Interviewer: The starting design is a nanobody against a NIF system FeS cluster assembly NifU C-terminal domain-containing protein from the Patescibacteria group.

The target is: MDKSSEISKIKEILAQTEPYVVGHGGHLEFVSWQPESGVVEVKLEGACETCVLSEITIKFGLAEALQKQLPQVKEVKAWR

The nanobody is: EVQLVESGGGLVQPGGSLTLSCAASGSTDSIIIMAWYRQAPGKKRELVAGITSSDRRFYMDSVKGRFTISRDNAKNSVYLQMNSLRAEDTAVYYCTALVYDVEVGQFSPYWGQGTLVTVSS

Structure prediction before any mutation:
């Protein structure tokens, strides 16, 4: 699978999870995919800093969900 | 559905150790994270430690080097080894499991009942 196809797949998965992020007061945008390191970068906007589940879901849950469909994904980094 | 049962809480002196256990049952194949949260009186519930289905472990800064999370897949259980306990570790500890349904893209958290840890002289 080439990089362009991988980015499209990542964006599809992020779009499926967007309602959960919005429901917790945030917005999630794709920033970059680095296949060499396995890092997906996303931008998290909004004010769900005290939402207990958003930390697990955004930093770790998204990485696990992406990895199930794109095994080369190793980490999700969220920027504010 | 997932059910979680915590055990291992109790009273311990400062500097002591405890091991918390969390057994998961039900539809456990879709669990992607198991984690421990804690809540002290008058405080918000906070993440303590967790382990992913890919064996990635994470800890809050104040417990790094003192707490260790581990998993036994055969028993669908996670364990939190707590060493060098301090008074500020006193809290009700909750096990949580995050389920991810890949077909609809849904995350669903499940919580246990909590187990009390008291660190006191």
């Amino acid at each position: 699978m080439d990089k362009s196809s991988e980015i499209s797949k990542i964006k599809e998965i992020l779009a499926q999870t967007e309602p959960y992020v919005v429901g917790h007061g945030g917005h999630l945008e794709f920033v970059s995919w680095q296949p060499e390191s396995g890092v997906v970068e996303v931008k998290l906007e909004g004010a769900c800093e005290t939402c207990v589940l958003s930390e697990i879901t955004i930093k770790f849950g998204l990485a696990e969900a992406l990895q199930k469909q794109l095994p080369q994904v190793k980490e999700v980094k969220a920027w504010r | 559905e997932v059910q979680l049962v915590e055990s291992g809480g109790g009273l311990v002196q400062p500097g002591g150790s405890l091991t918390l256990s969390c057994a998961a049952s039900g539809s456990t194949d879709s669990i992607i994270i198991m984690a421990w949260y804690r809540q002290a009186p008058g405080k918000k519930r906070e993440l303590v430690a967790g382990i992913t289905s890919s064996d990635r472990r994470f800890y809050m800064d104040s417990v790094k080097g003192r707490f260790t999370i581990s998993r036994d897949n055969a028993k669908n259980s996670v364990y939190l080894q707590m060493n060098s306990l301090r008074a500020e570790d006193t809290a009700v500890y909750y096990c949580t499991a995050l389920v991810y349904d890949v077909e609809v893209g849904q995350f669903s958290p499940y919580w246990g009942q909590g187990t009390l840890v008291t660190v006191s002289s």

How does it sit?

Designer: All structures and outcomes here are computed predictions, untested by experiment. Numbering runs sequentially along each chain, without an antibody scheme. The nanobody lies mainly against helices. Its CDR2 residues T52, S53 and S54 hydrogen-bond to target E64, CDR1 rests around target F60 and G61, and CDR3 reaches target T17, L53, A65 and Q69.

Interviewer: The first trial makes the binder edits T52D, S54L and G105H. T52 and S54 bond to target E64, while CDR3's G105 grazes target Q16 and T17. Is this variant predicted to outperform the reference, our best design so far?

Designer: No, it underperforms badly, with no reliable pose. Aspartate may repel target E64, and leucine lacks serine's hydroxyl, but neither effect is isolated.

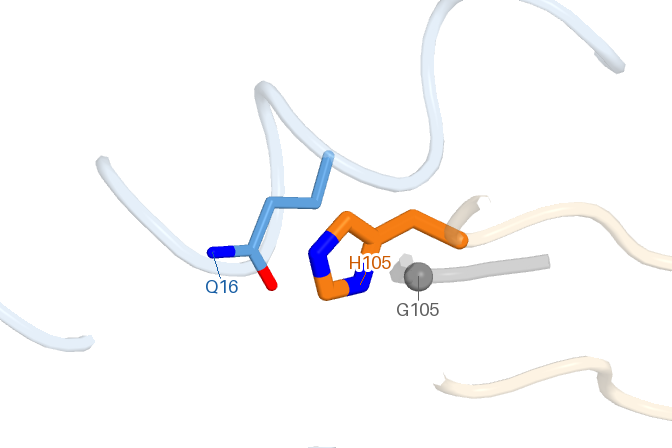
G105H beside target Q16, with the old side chain gray, the new one orange and target residues blue. In every panel, a dashed line is a polar contact in that particular model; the description keeps to bonds found in a majority of the models.

Interviewer: S108T changes a CDR3 residue with no steady target contact. Does predicted binding rise?

Designer: No, it stays flat. Threonine finds no lasting contact either, which probably explains it.

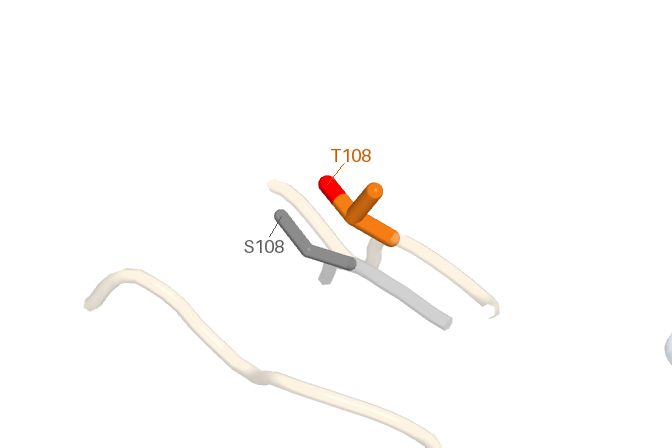
S108T, with no target residue close enough to draw.

Interviewer: Next come S54N, L98Q and Q106M. S54 bonds to target E64; in CDR3, L98 rests on target T57 and Q106 brushes target Y20. Is modelled binding worse or better?

Designer: Far worse, without a dependable pose. Burying polar glutamine at 98 could be costly, though the other edits may contribute.

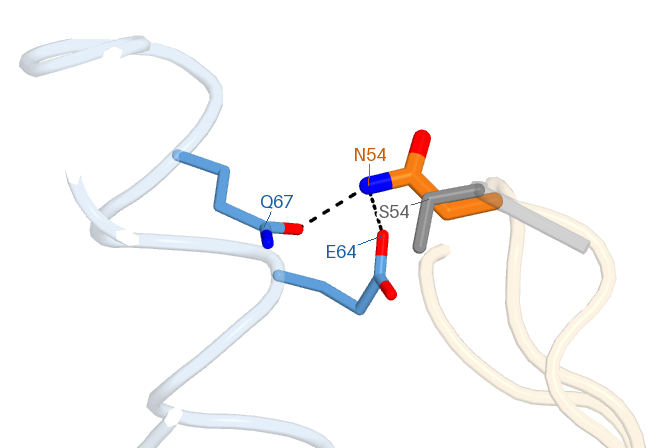
S54N with target E64 and Q67.

Interviewer: Would you expect better or worse binding after L98H alone, replacing that leucine against target T57?

Designer: Worse, apparently. Histidine meets target I56 instead. Its polar ring may suit this largely nonpolar patch less well.

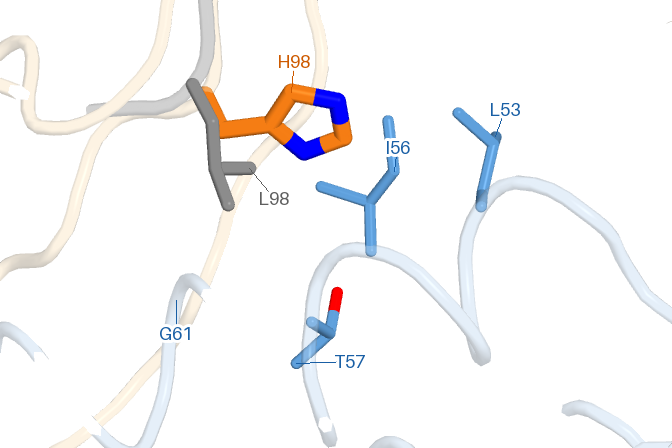
L98H with target L53, I56, T57 and G61.

Interviewer: P109L replaces a CDR3 proline lying against target L53. Is it a predicted help, a hindrance, or neither?

Designer: Neither, really. Leucine reaches target I56 as binder L47 leaves it, and binder Y100 gains a hydrogen bond to target Q16. Gains and losses may cancel.

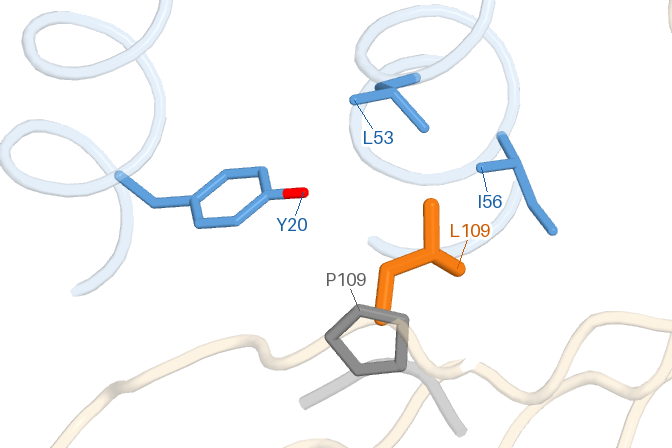
P109L with target Y20, L53 and I56.

Interviewer: Take F58L, Y100L and F107M. CDR2's F58 touches target F60; in CDR3, Y100 touches target A65, and F107 spans target T17, T57, G61, L62 and A65. Should this variant outperform the reference?

Designer: No, it is predicted to underperform, and its placement is uncertain. Removing three aromatic rings together may sacrifice too much packing.

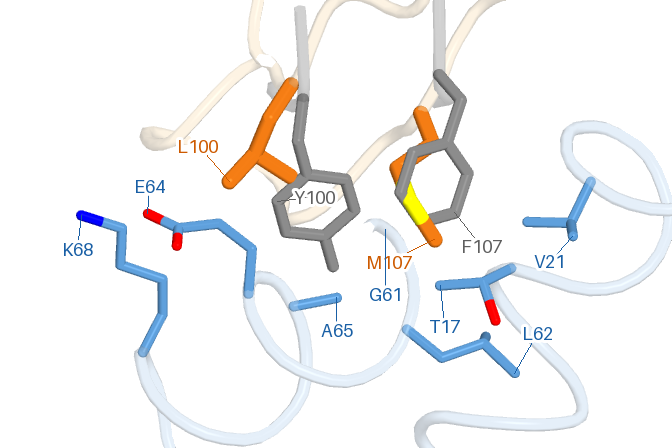
F107M and Y100L with target residues including T17, L62 and A65.

Interviewer: P109D puts aspartate in place of the proline on target L53. Does computed binding rise?

Designer: Yes, it rises, and this becomes the reference. Binder D109 and L98 both meet target Y20. Binder I33 shifts from target I56 to G61, while binder F107 leaves target T57 and G61. The interface seems to resettle, perhaps because aspartate suits the tyrosine's polar edge.

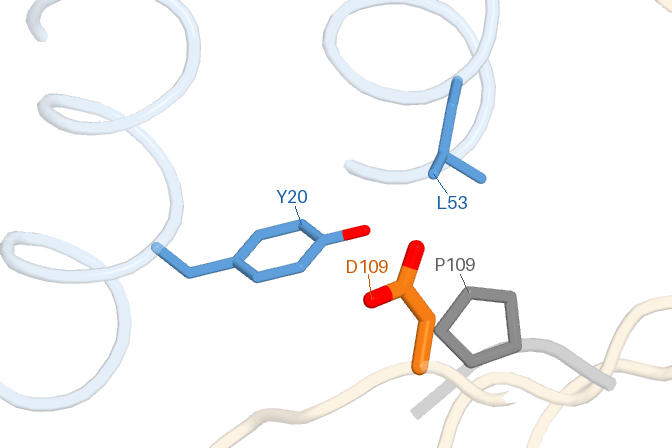
P109D with target Y20 and L53.

Interviewer: V102L enlarges a CDR3 valine against target K68 and Q69. Is predicted binding worse or better?

Designer: Neither; it is about unchanged. Leucine touches the same pair, so the extra carbon apparently adds little.

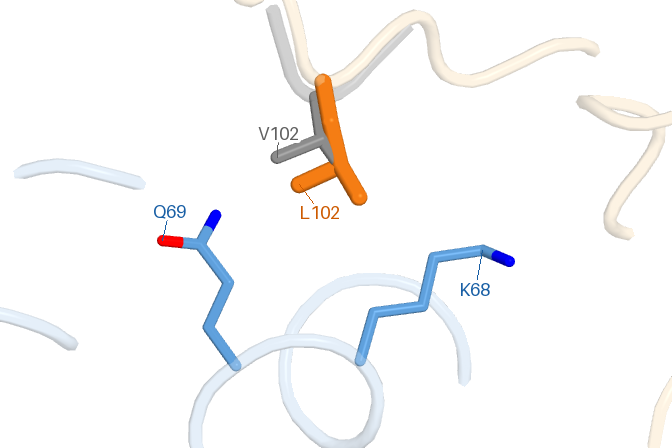
V102L with target K68 and Q69.

Interviewer: G105S replaces the glycine grazing target Q16. Would the modelled nanobody bind better or worse?

Designer: Worse, apparently. Serine presses against target Q16, but binder I33 loses target G61 and binder T52 loses target F60, among other shifts. The loop may need glycine's flexibility or small size.

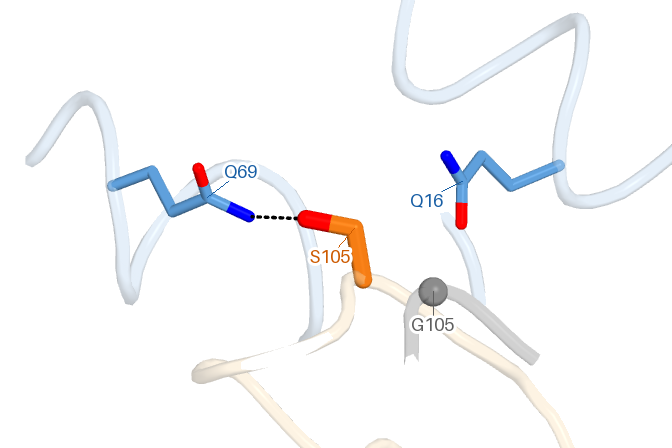
G105S with target Q16 and Q69.

Interviewer: What is your verdict on Q106A, F107M and S108T? F107 now touches target Q16, T17, Y20 and A65, while its two neighbours make no consistent contact.

Designer: A predicted help, and all three carry forward. M107 lies against target T17 and Y20, A106 brushes target Q16, and T108 brushes target Y20. Binder Y100 gains target T17. Flexible methionine may let the loop settle, but no single edit can take the credit.

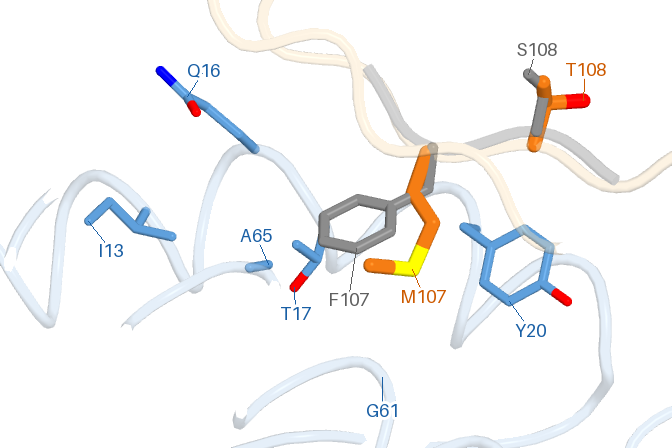
F107M and S108T with target residues including Q16, T17 and Y20.

Interviewer: Now D29N, I33Y and Y100L. In CDR1, D29 grazes target K68 and I33 touches target T57, F60 and G61. Y100 hydrogen-bonds to target Q16 and Q69 and contacts target T17, A65 and K68. Does this variant outperform the reference?

Designer: No, predicted binding is far weaker. L100 keeps only target A65, Y33 keeps target T57 and F60, and N29 has no stable partner. Binder D109 also loses a hydrogen bond to target Y20. Losing Y100's bonds or crowding position 33 could be responsible.

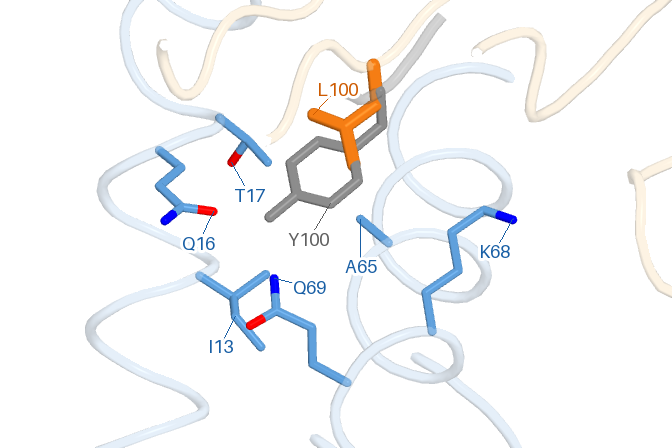
Y100L with target residues including Q16, A65 and Q69.

Interviewer: S54N, R56L and V102S change residues touching target E64, target F60, and target K68 and Q69, respectively. Does predicted binding rise?

Designer: No, it falls sharply. N54 and L56 keep their partners, but binder S102 and I32 lose target K68, and binder T52 loses its bond to target E64. Several losses along that helix may add up.

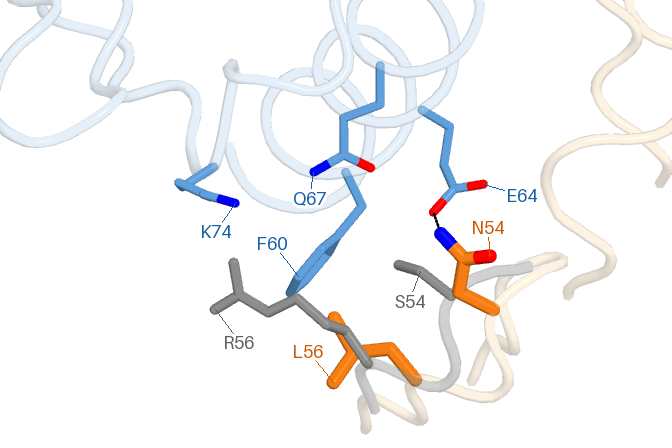
S54N and R56L with target F60, E64, Q67 and K74.

Interviewer: I33V trims the isoleucine against target T57, F60 and G61. Is computed binding worse or better?

Designer: Better, giving a new reference. Valine only skims those residues, yet binder framework Y37 gains packing and a hydrogen bond with target S54, and binder K44 forms a salt bridge with target E49. Although binder Y100 leaves target K68, the smaller side chain may let the framework approach.

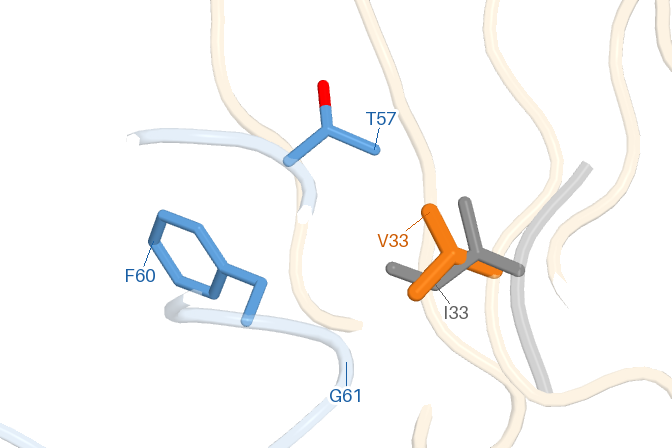
I33V with target T57, F60 and G61.

Interviewer: S54G removes a binder serine that bonds to target E64 through both backbone and side chain. Would binding be better or worse?

Designer: Neither, it is predicted to be similar. The hydroxyl's bond and binder K44's salt bridge disappear, but the backbone bond remains and may suffice.

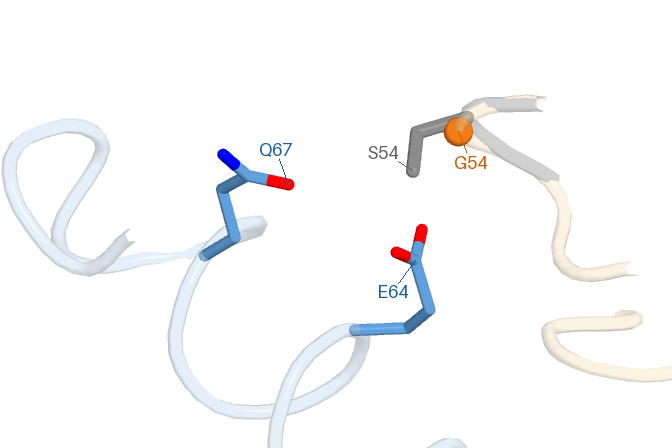
S54G with target E64 and Q67.

Interviewer: Consider T52L, L98W and M107L. T52 touches target F60 and bonds to target E64, L98 meets target Y20 and L53, and M107 meets target T17 and Y20. Help, hindrance, or neither?

Designer: A large predicted hindrance, leaving no trustworthy pose. Plausibly, leucine cannot replace threonine's hydrogen bond, or tryptophan is too bulky.

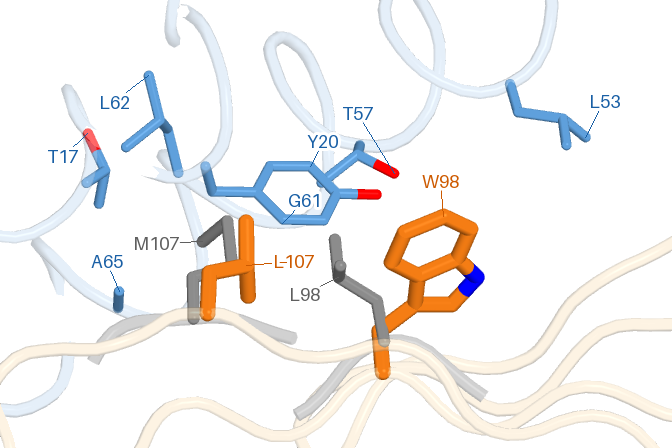
L98W and M107L with target residues including T17, Y20 and L53.

Interviewer: V104T, A106Q and M107F all alter CDR3. V104 has no regular partner, A106 skims target Q16, and M107 touches target T17 and Y20. Is this variant expected to outperform the reference?

Designer: No, it underperforms greatly. T104 grazes target Q16, Q106 bonds to that residue's backbone, and F107 adds target G61, L62 and A65. However, binder Y37 loses contacts with target S54, and binder I32 leaves target K68. Local gains may disturb the overall fit.

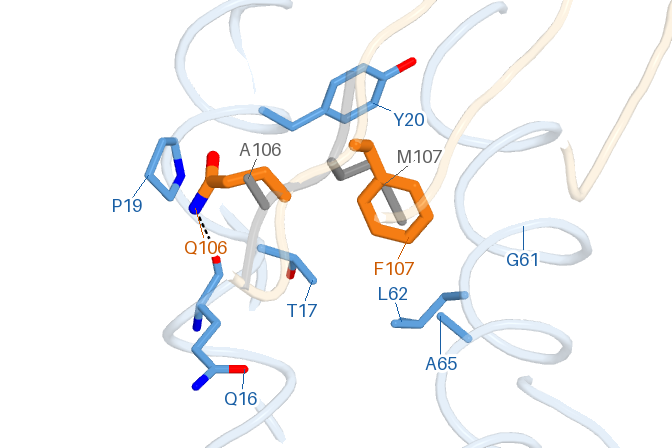
M107F and A106Q with target residues including Q16, Y20 and L62.

Interviewer: S53N replaces another serine bonded to target E64. Does modelled binding rise?

Designer: No, it stays flat. Asparagine hardly reaches the glutamate, suggesting this particular bond is dispensable.

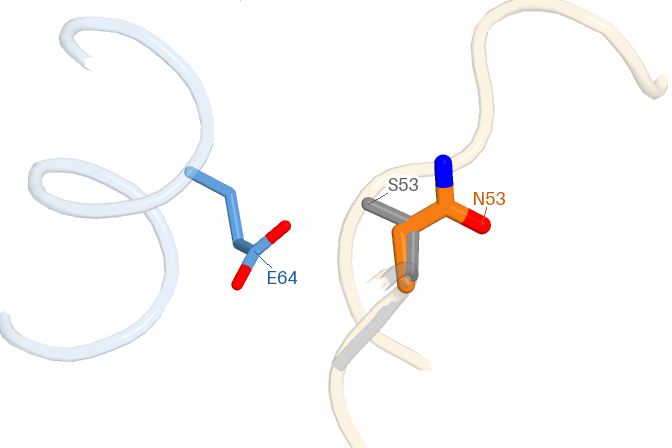
S53N with target E64.

Interviewer: S54K, G105L and M107Y replace the serine bonded to target E64, the glycine near target Q16, and the methionine on target T17 and Y20. Is predicted binding worse or better?

Designer: Far worse. K54 touches target E64 without hydrogen bonds, despite the opposite charge. L105 meets target Q16 and Y107 bonds to target T17, but binder Y100 loses target T17 and binder I32 loses target K68. The added bulk may displace the loops.

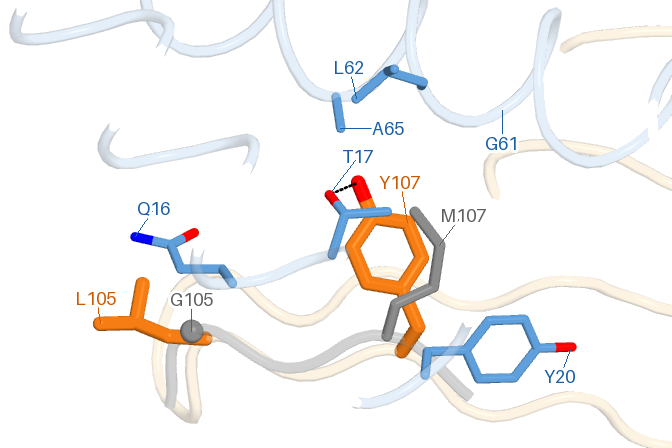
M107Y and G105L with target residues including Q16, T17 and Y20.

Interviewer: D109P restores proline where aspartate now hydrogen-bonds to target Y20 and rests against target Y20 and L53. Would you expect better or worse binding?

Designer: Much worse, apparently. Proline keeps only target L53, and despite some new packing elsewhere, binder Y37 loses its bonds to target S54. Aspartate's bond, which neither proline nor leucine can supply, probably helps orient the nanobody.

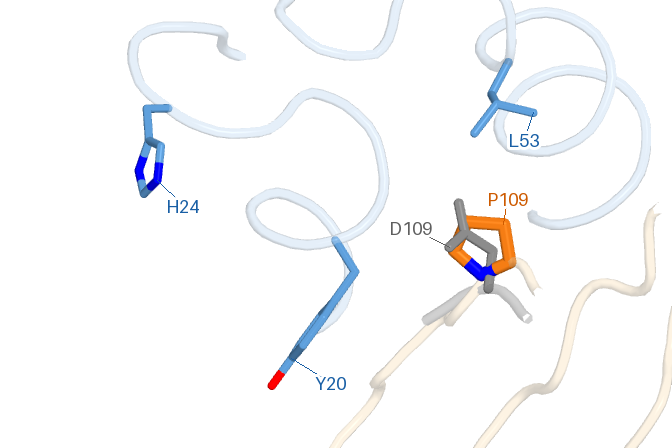
D109P with target Y20, H24 and L53.

Interviewer: Which design is best overall?

Designer: The one carrying I33V, Q106A, F107M, S108T and P109D. It is predicted to bind far better than the start, with a confidently modelled interface.

Its sequence is: EVQLVESGGGLVQPGGSLTLSCAASGSTDSIIVMAWYRQAPGKKRELVAGITSSDRRFYMDSVKGRFTISRDNAKNSVYLQMNSLRAEDTAVYYCTALVYDVEVGAMTDYWGQGTLVTVSS

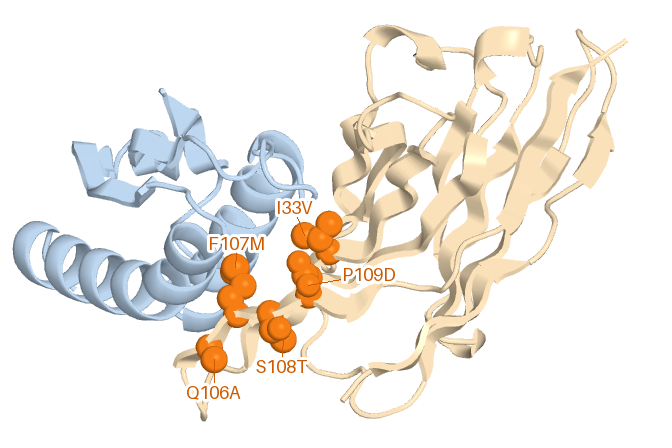
The final complex, with the target pale blue, the binder pale orange and side chains differing from the start as orange spheres.

Interviewer: What does this target want from a binder?

Designer: The predictions favor aspartate at binder 109 bonding to target Y20, nonpolar leucine at 98 against target Y20 and L53, and glycine at 105. They also favor a small valine at 33, with framework Y37 reaching target S54.

Less certainly, because the evidence comes from combined edits, they favor threonine at binder 52 bonding to target E64, tyrosine at 100 bridging target Q16 and Q69, and flexible methionine at 107 against target T17 and Y20, next to a small alanine at 106.

Binder positions 53, 54 and 102 tolerate asparagine, glycine and leucine, respectively. The predictions discourage polar replacements at 98, added bulk at 33 or across 105 to 107, and disturbing several bonds to target E64 together. Extra local contacts appear to be a poor trade when they unseat the rest of the interface.